Side-chain swaps in a minibinder against StAR-related lipid transfer protein 6

The target is human StAR-related lipid transfer protein 6.

Target sequence: MDFKAIAQQTAQEVLGYNRDTSGWKVVKTSKKITVSSKASRKFHGNLYRVEGIIPESPAKLSDFLYQTGDRITWDKSLQVYNMVHRIDSDTFICHTITQSFAVGSISPRDFIDLVYIKRYEGNMNIISSKSVDFPEYPPSSNYIRGYNHPCGFVCSPMEENPAYSKLVMFVQTEMRGKLSPSIIEKTMPSNLVNFILNAKDGIKAHRTPSRRGFHHNSHS

Starting minibinder, 83 residues: GQEELMLELVELLFAWIEKPDVDEKKVKRAARRYMRNGGSIEALIAGLAKVAREYGYDGQIVYFMLQFVFNAVADESDDEDDE

In silico complex, binder last:
Amino acid sequence: MDFKAIAQQTAQEVLGYNRDTSGWKVVKTSKKITVSSKASRKFHGNLYRVEGIIPESPAKLSDFLYQTGDRITWDKSLQVYNMVHRIDSDTFICHTITQSFAVGSISPRDFIDLVYIKRYEGNMNIISSKSVDFPEYPPSSNYIRGYNHPCGFVCSPMEENPAYSKLVMFVQTEMRGKLSPSIIEKTMPSNLVNFILNAKDGIKAHRTPSRRGFHHNSHS
Amino acid sequence: GQEELMLELVELLFAWIEKPDVDEKKVKRAARRYMRNGGSIEALIAGLAKVAREYGYDGQIVYFMLQFVFNAVADESDDEDDE
Repeated sequence: MDFKAIAQQTAQEVLGYNRDTSGWKVVKTSKKITVSSKASRKFHGNLYRVEGIIPESPAKLSDFLYQTGDRITWDKSLQVYNMVHRIDSDTFICHTITQSFAVGSISPRDFIDLVYIKRYEGNMNIISSKSVDFPEYPPSSNYIRGYNHPCGFVCSPMEENPAYSKLVMFVQTEMRGKLSPSIIEKTMPSNLVNFILNAKDGIKAHRTPSRRGFHHNSHS
Repeated sequence: GQEELMLELVELLFAWIEKPDVDEKKVKRAARRYMRNGGSIEALIAGLAKVAREYGYDGQIVYFMLQFVFNAVADESDDEDDE
């Protein structure tokens, strides 16, 4: 399997979603974050577009979203986010496990996703993802294996203040299992607003001066 | 008291996802009422899980329903603008 070719194709699909202005229905606007949706061409479900402003440069925002070490500290939808295979400096495979409540027979989802970061002209940076078959991490009876169709983040300069970013996120997740499609449709817009708010809080905490120990081992 | 509010909320959540004409604002108000009256999250999870099992849903529906309840409380100022 040529993961690099898949990663490059996935990035082109996300770029295409970002260029496509037709057919989007606004389904929520809250706290200056806009969620839009339209029918997916990949599965029976929706492709979501989420837009907001992040007070951070596109380069720093994209590096923050690409790095794996802090992901679960701010992404409240996940209990596990592990890079399980690195292909090169801008491409890796991750294993994620969703949050769940251990009441009765609740089964969290897991995903095996190829993640790729690419930098474009005009200080636009794209992190793209797609679920892949990775034989080292086969489906497990502990989780329902979900599938992310082409998705990711587009970080570009805010028009009025290029030191800030316009963040556009695309989400195209096939949850599988016996969930009501209705509950997903009714909850996803709010969950996506919260994702952006949590990312905002995460990057703010990451860039504050409280990172004193990371520079010189300040145990002295 | 809290058990009656919990049972009302559980009933409304499942009616809402099963029937397209159930008013989402009514479900949000029931969620807010439960939480404002100090409703137990553990009791709500147990009630949701029981009914989810009866409907044959994947238990993760409980997670999504709890997210809706928490979002309803968090979004109260936005919904006030819509009322």

All structures and outcomes here are computed predictions, and none has been confirmed by experiment.

The first variant made the swap I17->L in the binder's first helix, where isoleucine rested against the target's I183 and formed a backbone hydrogen bond to its S182. Taken on its own, the swap appeared to disfavor binding in the prediction, so the starting sequence remained the working design. The binder could no longer be placed reliably on the target. Leucine is the same size as isoleucine but branches farther from the backbone, which suggests that shape mattered here.

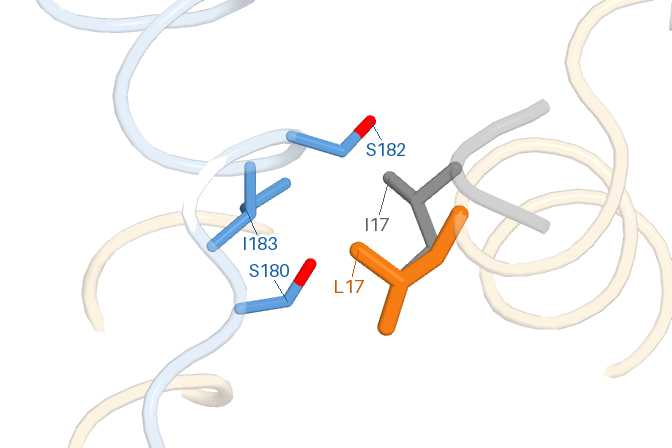
I17->L near target residues S180, S182 and I183, with the old side chain in gray, the new one in orange and the target's residues in blue. Throughout, dashed lines are the polar contacts of just the one model drawn; some don't hold up in repeat predictions, and the text doesn't count them.

A74->E changed a helix 4 alanine that only grazed the target's K31. According to the prediction, it made the binder no better or worse at holding the target, and it was not kept. The glutamate formed a salt bridge with K31, and the binder's E24 formed another with target K186, but binder residues Y57, Q60 and I61 lost contacts. Exposed charge pairs often add little, since water already accommodates both partners well.

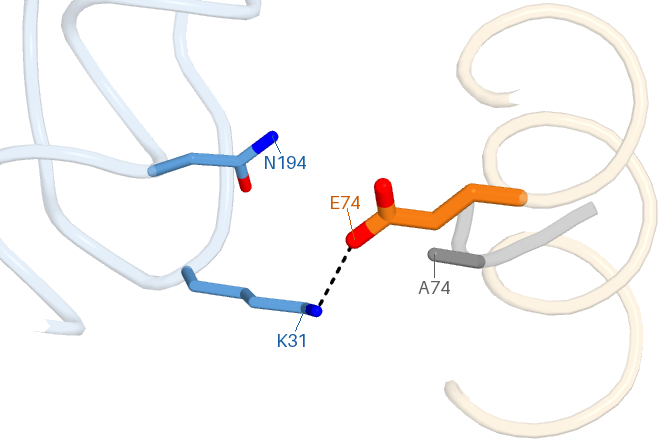
A74->E with target residues K31 and N194.

Also on helix 4, Q67->R replaced a glutamine in light contact with the target's N191. Built into the working design, it loosened predicted binding and was dropped. No dependable binding position emerged. A longer, positively charged side chain may have been hard to fit here, however little the glutamine seemed to contribute.

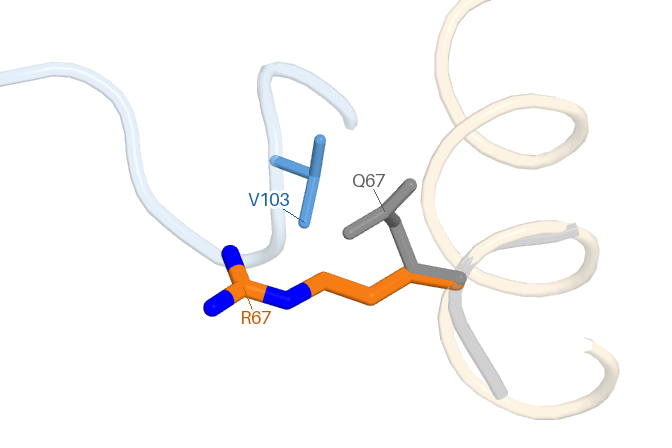
Q67->R with target residue V103, the old binder overlaid on the new pose.

I17->Y put an aromatic ring in place of the isoleucine beside the target's S182 and I183. Following this swap, the binder was expected to hold the target less tightly, so isoleucine stayed. The modelled complex was too uncertain to show new contacts. With both leucine and tyrosine faring worse, the position seemed to prefer the particular shape of isoleucine.

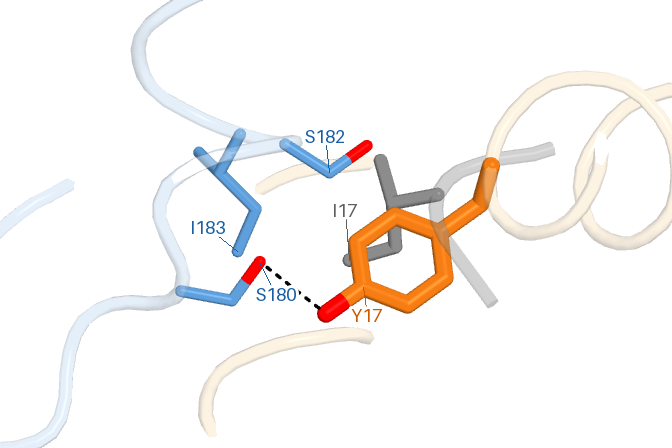
I17->Y with target residues S180, S182 and I183.

Y63->Q removed a helix 4 ring that lay against the target's Q99 and F101. Carrying it, the binder was predicted to bind worse than the working design, and the swap was set aside. The variant had no well-defined place on the target. A flexible, polar glutamine probably could not replace the broad, flat surface that tyrosine offered F101.

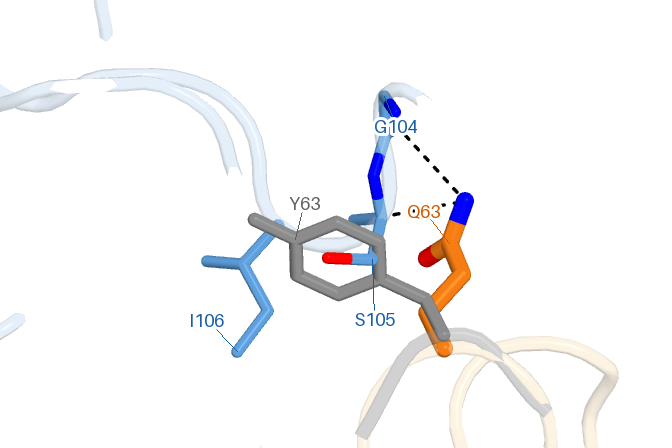
Y63->Q with target residues G104, S105 and I106, the old binder overlaid on the new pose.

In the loop leading into helix 4, Y57->L replaced a tyrosine that leaned on the target's S180. By itself, the swap appeared to weaken modelled binding, and tyrosine was retained. The binder's placement became uncertain, leaving it unclear whether the ring, its hydroxyl or its longer reach was the missing feature.

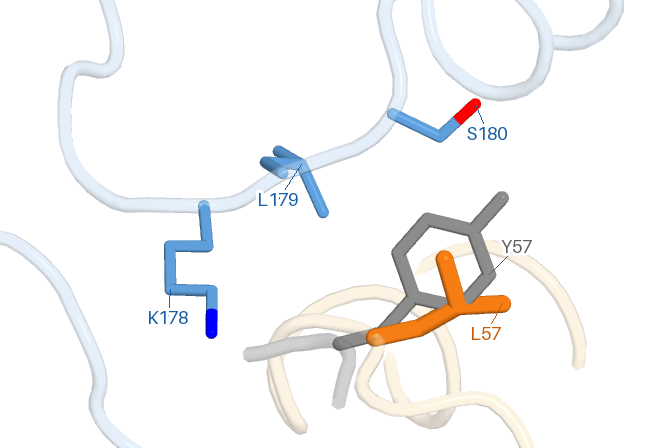
Y57->L with target residues K178, L179 and S180.

N71->H altered a helix 4 asparagine that touched the target's S190 and hydrogen-bonded to its N191 and N194. The prediction left the binder about equally able to hold the target, so the working design did not change. Histidine met target residues K28, S190 and V193 and hydrogen-bonded to S30. The binder also shifted, gaining contacts through W16 and G56 while losing some through Y57, D58 and Q60. One set of interactions had apparently been traded for another of similar worth.

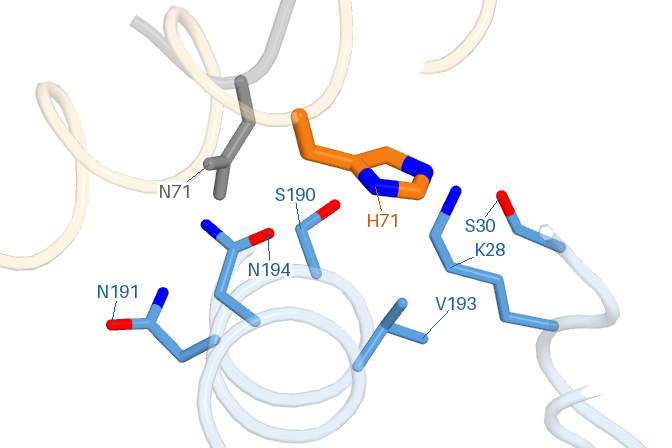
N71->H with target residues K28, S30, S190, N191, V193 and N194.

D58->S changed a loop aspartate that formed a salt bridge with the target's R109, sat against its K178 and L179, and shared a backbone hydrogen bond with K178. Introduced into the working design, the swap loosened computed binding and was not carried forward. No trustworthy arrangement of the complex remained. Serine is shorter and uncharged, so losing the pairing with R109 is a plausible cause.

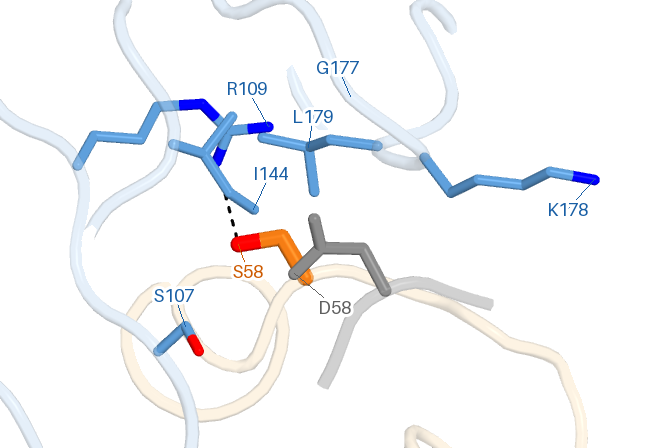
D58->S with target residues S107, R109, I144, G177, K178 and L179.

G59->Y/Y63->F/F64->L/M65->F reworked the beginning of helix 4. G59 had brushed the target's S105 and I106, and Y63 had met its Q99 and F101. F64 had nestled among target residues M175, L179 and I183, with the binder's M65 also touching I183. After these swaps, the binder was expected to bind less tightly, and the set was rejected. Its position was too uncertain to interpret. A bulky ring in place of glycine could have crowded the target's loop, but no single swap could be blamed.

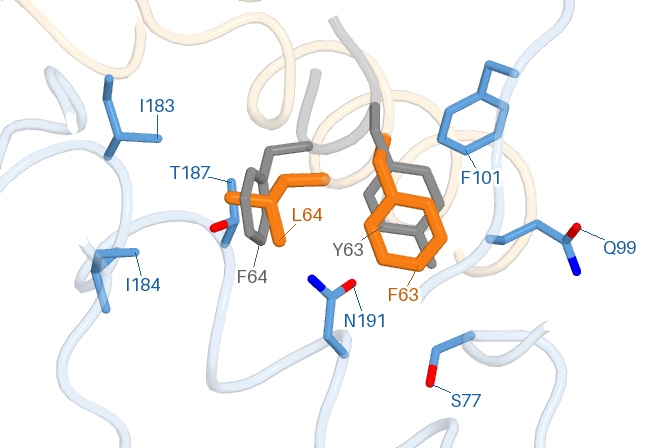
F64->L and Y63->F with target residues S77, Q99, F101, I183, I184, T187 and N191.

F64->T changed only the phenylalanine facing the target's M175, L179 and I183. With threonine there, the binder was predicted to bind worse than the working design, which stayed as it was. The variant found no convincing fit. A small, partly polar side chain probably covered this hydrophobic patch poorly, and threonine is also less comfortable in a helix.

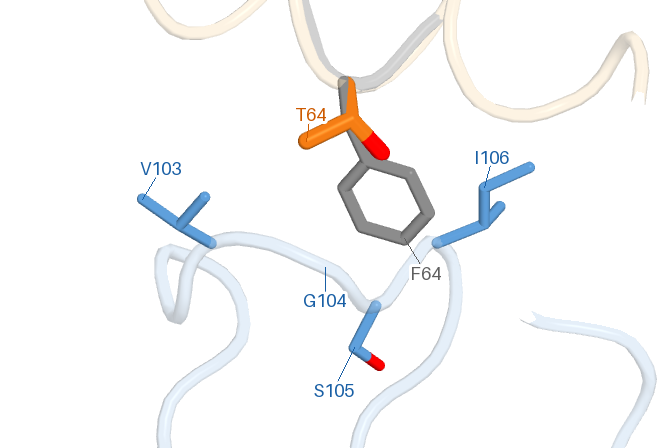
F64->T with target residues V103, G104, S105 and I106, the old binder overlaid on the new pose.

I17->T/Y63->V/F64->T/A74->D spanned helices 1 and 4. On the target, the isoleucine had contacted S182 and I183, the tyrosine Q99 and F101, the phenylalanine the patch around L179, and the alanine, faintly, K31. Taken together, the swaps appeared to disfavor binding in the prediction, and none was kept. New contacts could not be assigned reliably. F64->T had already been unfavorable alone and may have been enough, leaving the effects of the others unresolved.

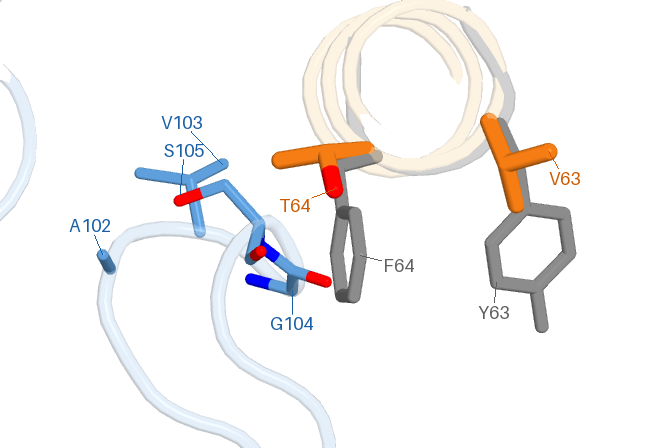
F64->T and Y63->V with target residues A102, V103, G104 and S105, the old binder overlaid on the new pose.

I41->F enlarged a helix 3 residue that had no consistent contact with the target. According to the prediction, the binder held the target about as well as before, and the swap was left out. Phenylalanine made no lasting contact either. Other interactions shifted, with binder I45 reaching target A102 and binder M65 leaving target I183, but the gains and losses seemed to balance.

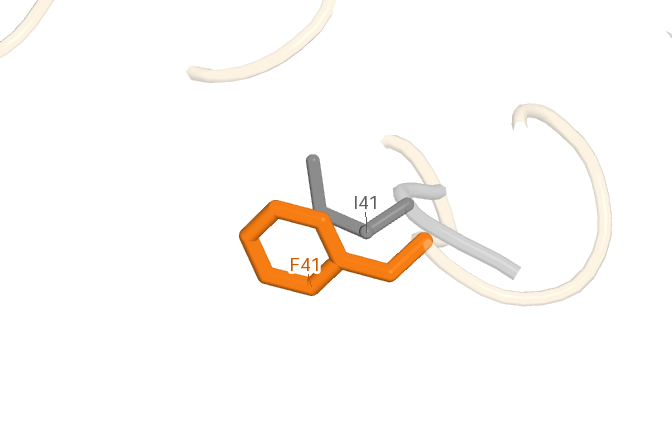
I41->F, with no target residue close enough to be drawn.

K19->N/Y55->K/F64->L/N71->Q combined swaps on and off the interface. Neither K19, in a loop, nor Y55, in helix 3, had steadily touched the target. F64 had faced the target's M175, L179 and I183, and N71 its S190, N191 and N194. Engineered into the working design, the combination greatly tightened predicted binding, and this variant became the new working design.

L64 now lay against the target's L179 and T187 and made a backbone hydrogen bond to its N191. Q71 hydrogen-bonded to target K28 and S30 while touching S190, V193 and N194. The binder's N19 only skimmed target K186, and its K55 made no steady contact. Glutamine's extra carbon may have helped it span the target's strand and helix, while leucine may have seated better against that helix. Neither can take the credit alone: the swaps came together, and histidine at 71 had reached similar partners without a gain.

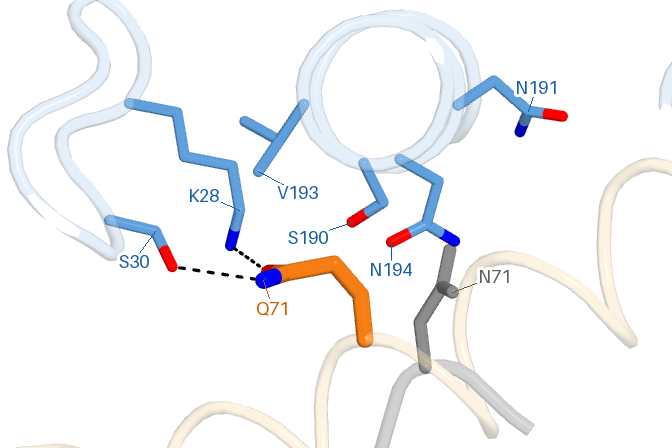
N71->Q with target residues K28, S30, S190, N191, V193 and N194.

Y63->H put a smaller ring where tyrosine now touched the target's S77, Q99 and F101. Following the swap, the binder was expected to bind less tightly, so tyrosine stayed. Histidine kept the contact with S77 but lost Q99 and F101, although the binder's V62 picked up target I106. As with glutamine earlier, a smaller, more polar side chain seemed unable to cover this surface.

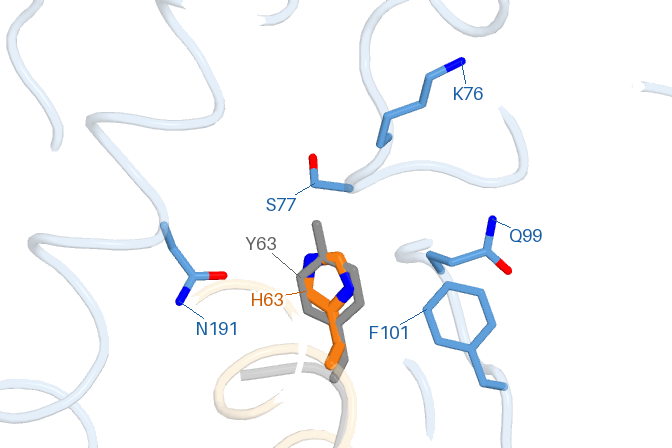
Y63->H with target residues K76, S77, Q99, F101 and N191.

F70->S replaced a helix 4 phenylalanine that made only glancing contact with the target's N194. Carrying serine, the binder was predicted to bind slightly better, and the swap joined the working design. Serine touched N194 just as lightly. Elsewhere, the binder's R53, Y57 and D58 gained contacts with target I106, K178 and I144, respectively, while D58 let go of K178. Removing an underused ring may have let the binder settle differently, but the contacts at position 70 did not explain the small gain.

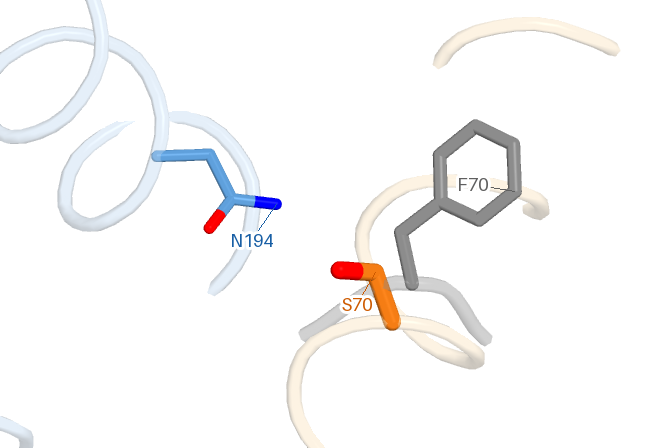
F70->S with target residue N194.

M65->L changed a helix 4 methionine that by now had no stable contact with the target. On its own, the swap appeared to favor binding in the prediction, and it was carried forward. Leucine just reached the target's T187, while the binder's Q60 lost its snug contact with target R109. Those changes hardly account for the improvement. Leucine is less flexible than methionine and well suited to helices, so it may have steadied the binding face.

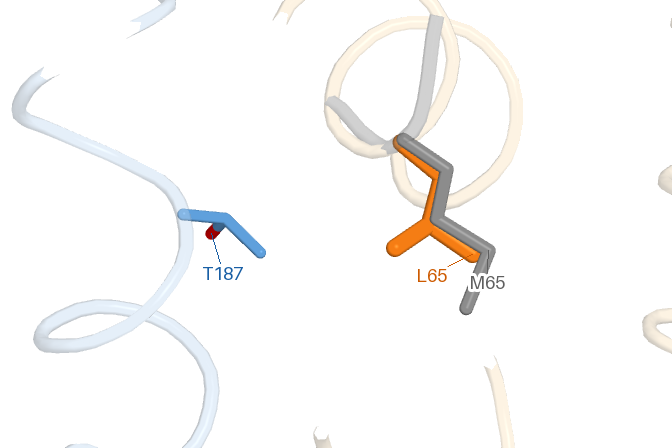
M65->L with target residue T187.

Near the start of helix 4, Q60->L replaced a glutamine that rested on the target's T98 and M175 and hydrogen-bonded to its R109. By the prediction, the binder was no better or worse at holding the target, and glutamine was retained. Leucine gave up the hydrogen bond but lay against target T98, R109, M175 and L179. Added nonpolar contact probably offset the lost polar interaction at this chemically mixed site.

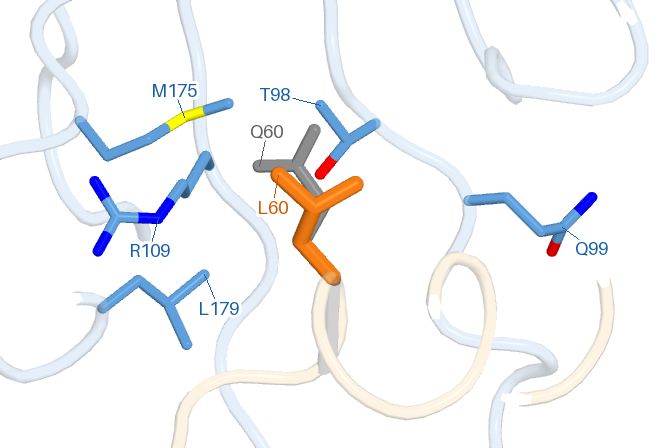
Q60->L with target residues T98, Q99, R109, M175 and L179.

D21->E/V51->T/Y63->F/L64->M made fairly conservative changes. D21, in a loop, and V51, in helix 3, had no regular target partners. Y63 touched the target's K76, S77, Q99 and F101, and L64 its T187 and N191. Built into the working design, the set left predicted binding about the same and was not adopted. E21 and T51 stayed off the interface, F63 kept the tyrosine's partners, and M64 additionally reached target I184 and M188. Meanwhile, the binder's Y57 and D58 lost touch with target L179. The result suggested that the ring at 63 mattered more than its hydroxyl, though opposing effects could have cancelled.

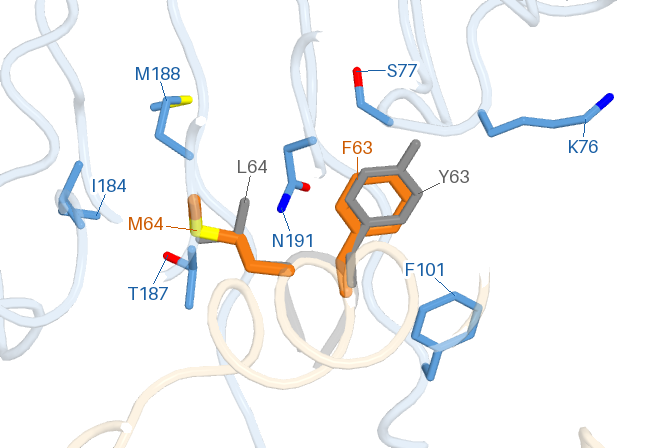
Y63->F and L64->M with target residues K76, S77, F101, I184, T187, M188 and N191.

The best design overall carried K19->N/Y55->K/F64->L/M65->L/F70->S/N71->Q. It was predicted to bind far better than the starting design, with a confidently modelled interface.

Final sequence: GQEELMLELVELLFAWIENPDVDEKKVKRAARRYMRNGGSIEALIAGLAKVAREKGYDGQIVYLLLQFVSQAVADESDDEDDE

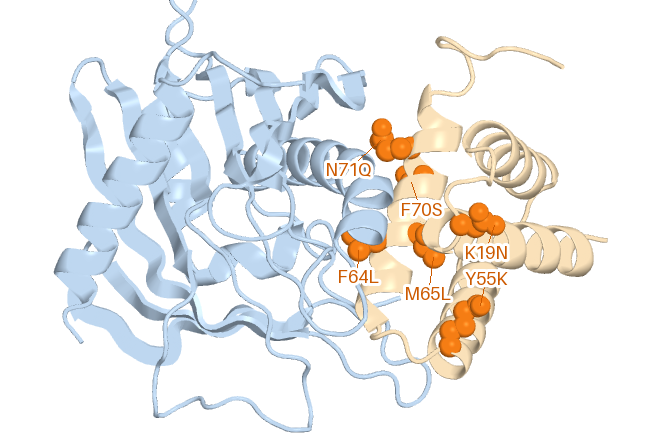
The final complex, with the target in pale blue, the binder in pale orange and the side chains that differ from the start as orange spheres.

For this target, the predictions favor an interface carried by the binder's fourth helix and the loop before it, supported by W16 and I17 in helix 1. They favor isoleucine at 17 against target I183, tyrosine at 57 beside target K178 and L179, and aspartate at 58 to pair with target R109. Position 63 appears to need a large aromatic ring against target Q99 and F101. Position 64 suits a sizeable hydrophobic side chain along the target's helix, and 71 a polar one that can reach the target's K28 and S30, although leucine and glutamine there gained only as part of a group. Leucine is preferred to methionine at 65, serine is slightly preferred to phenylalanine at 70, and 60 accepts either glutamine or leucine.

The predictions argue against leucine or tyrosine at 17, leucine at 57, serine at 58, smaller polar side chains at 63 or 64, and arginine at 67. They also give little reason to pursue a salt bridge to the target's K31. They favor keeping the aromatic and hydrophobic contacts well fitted while preserving the charge pair with the target's R109.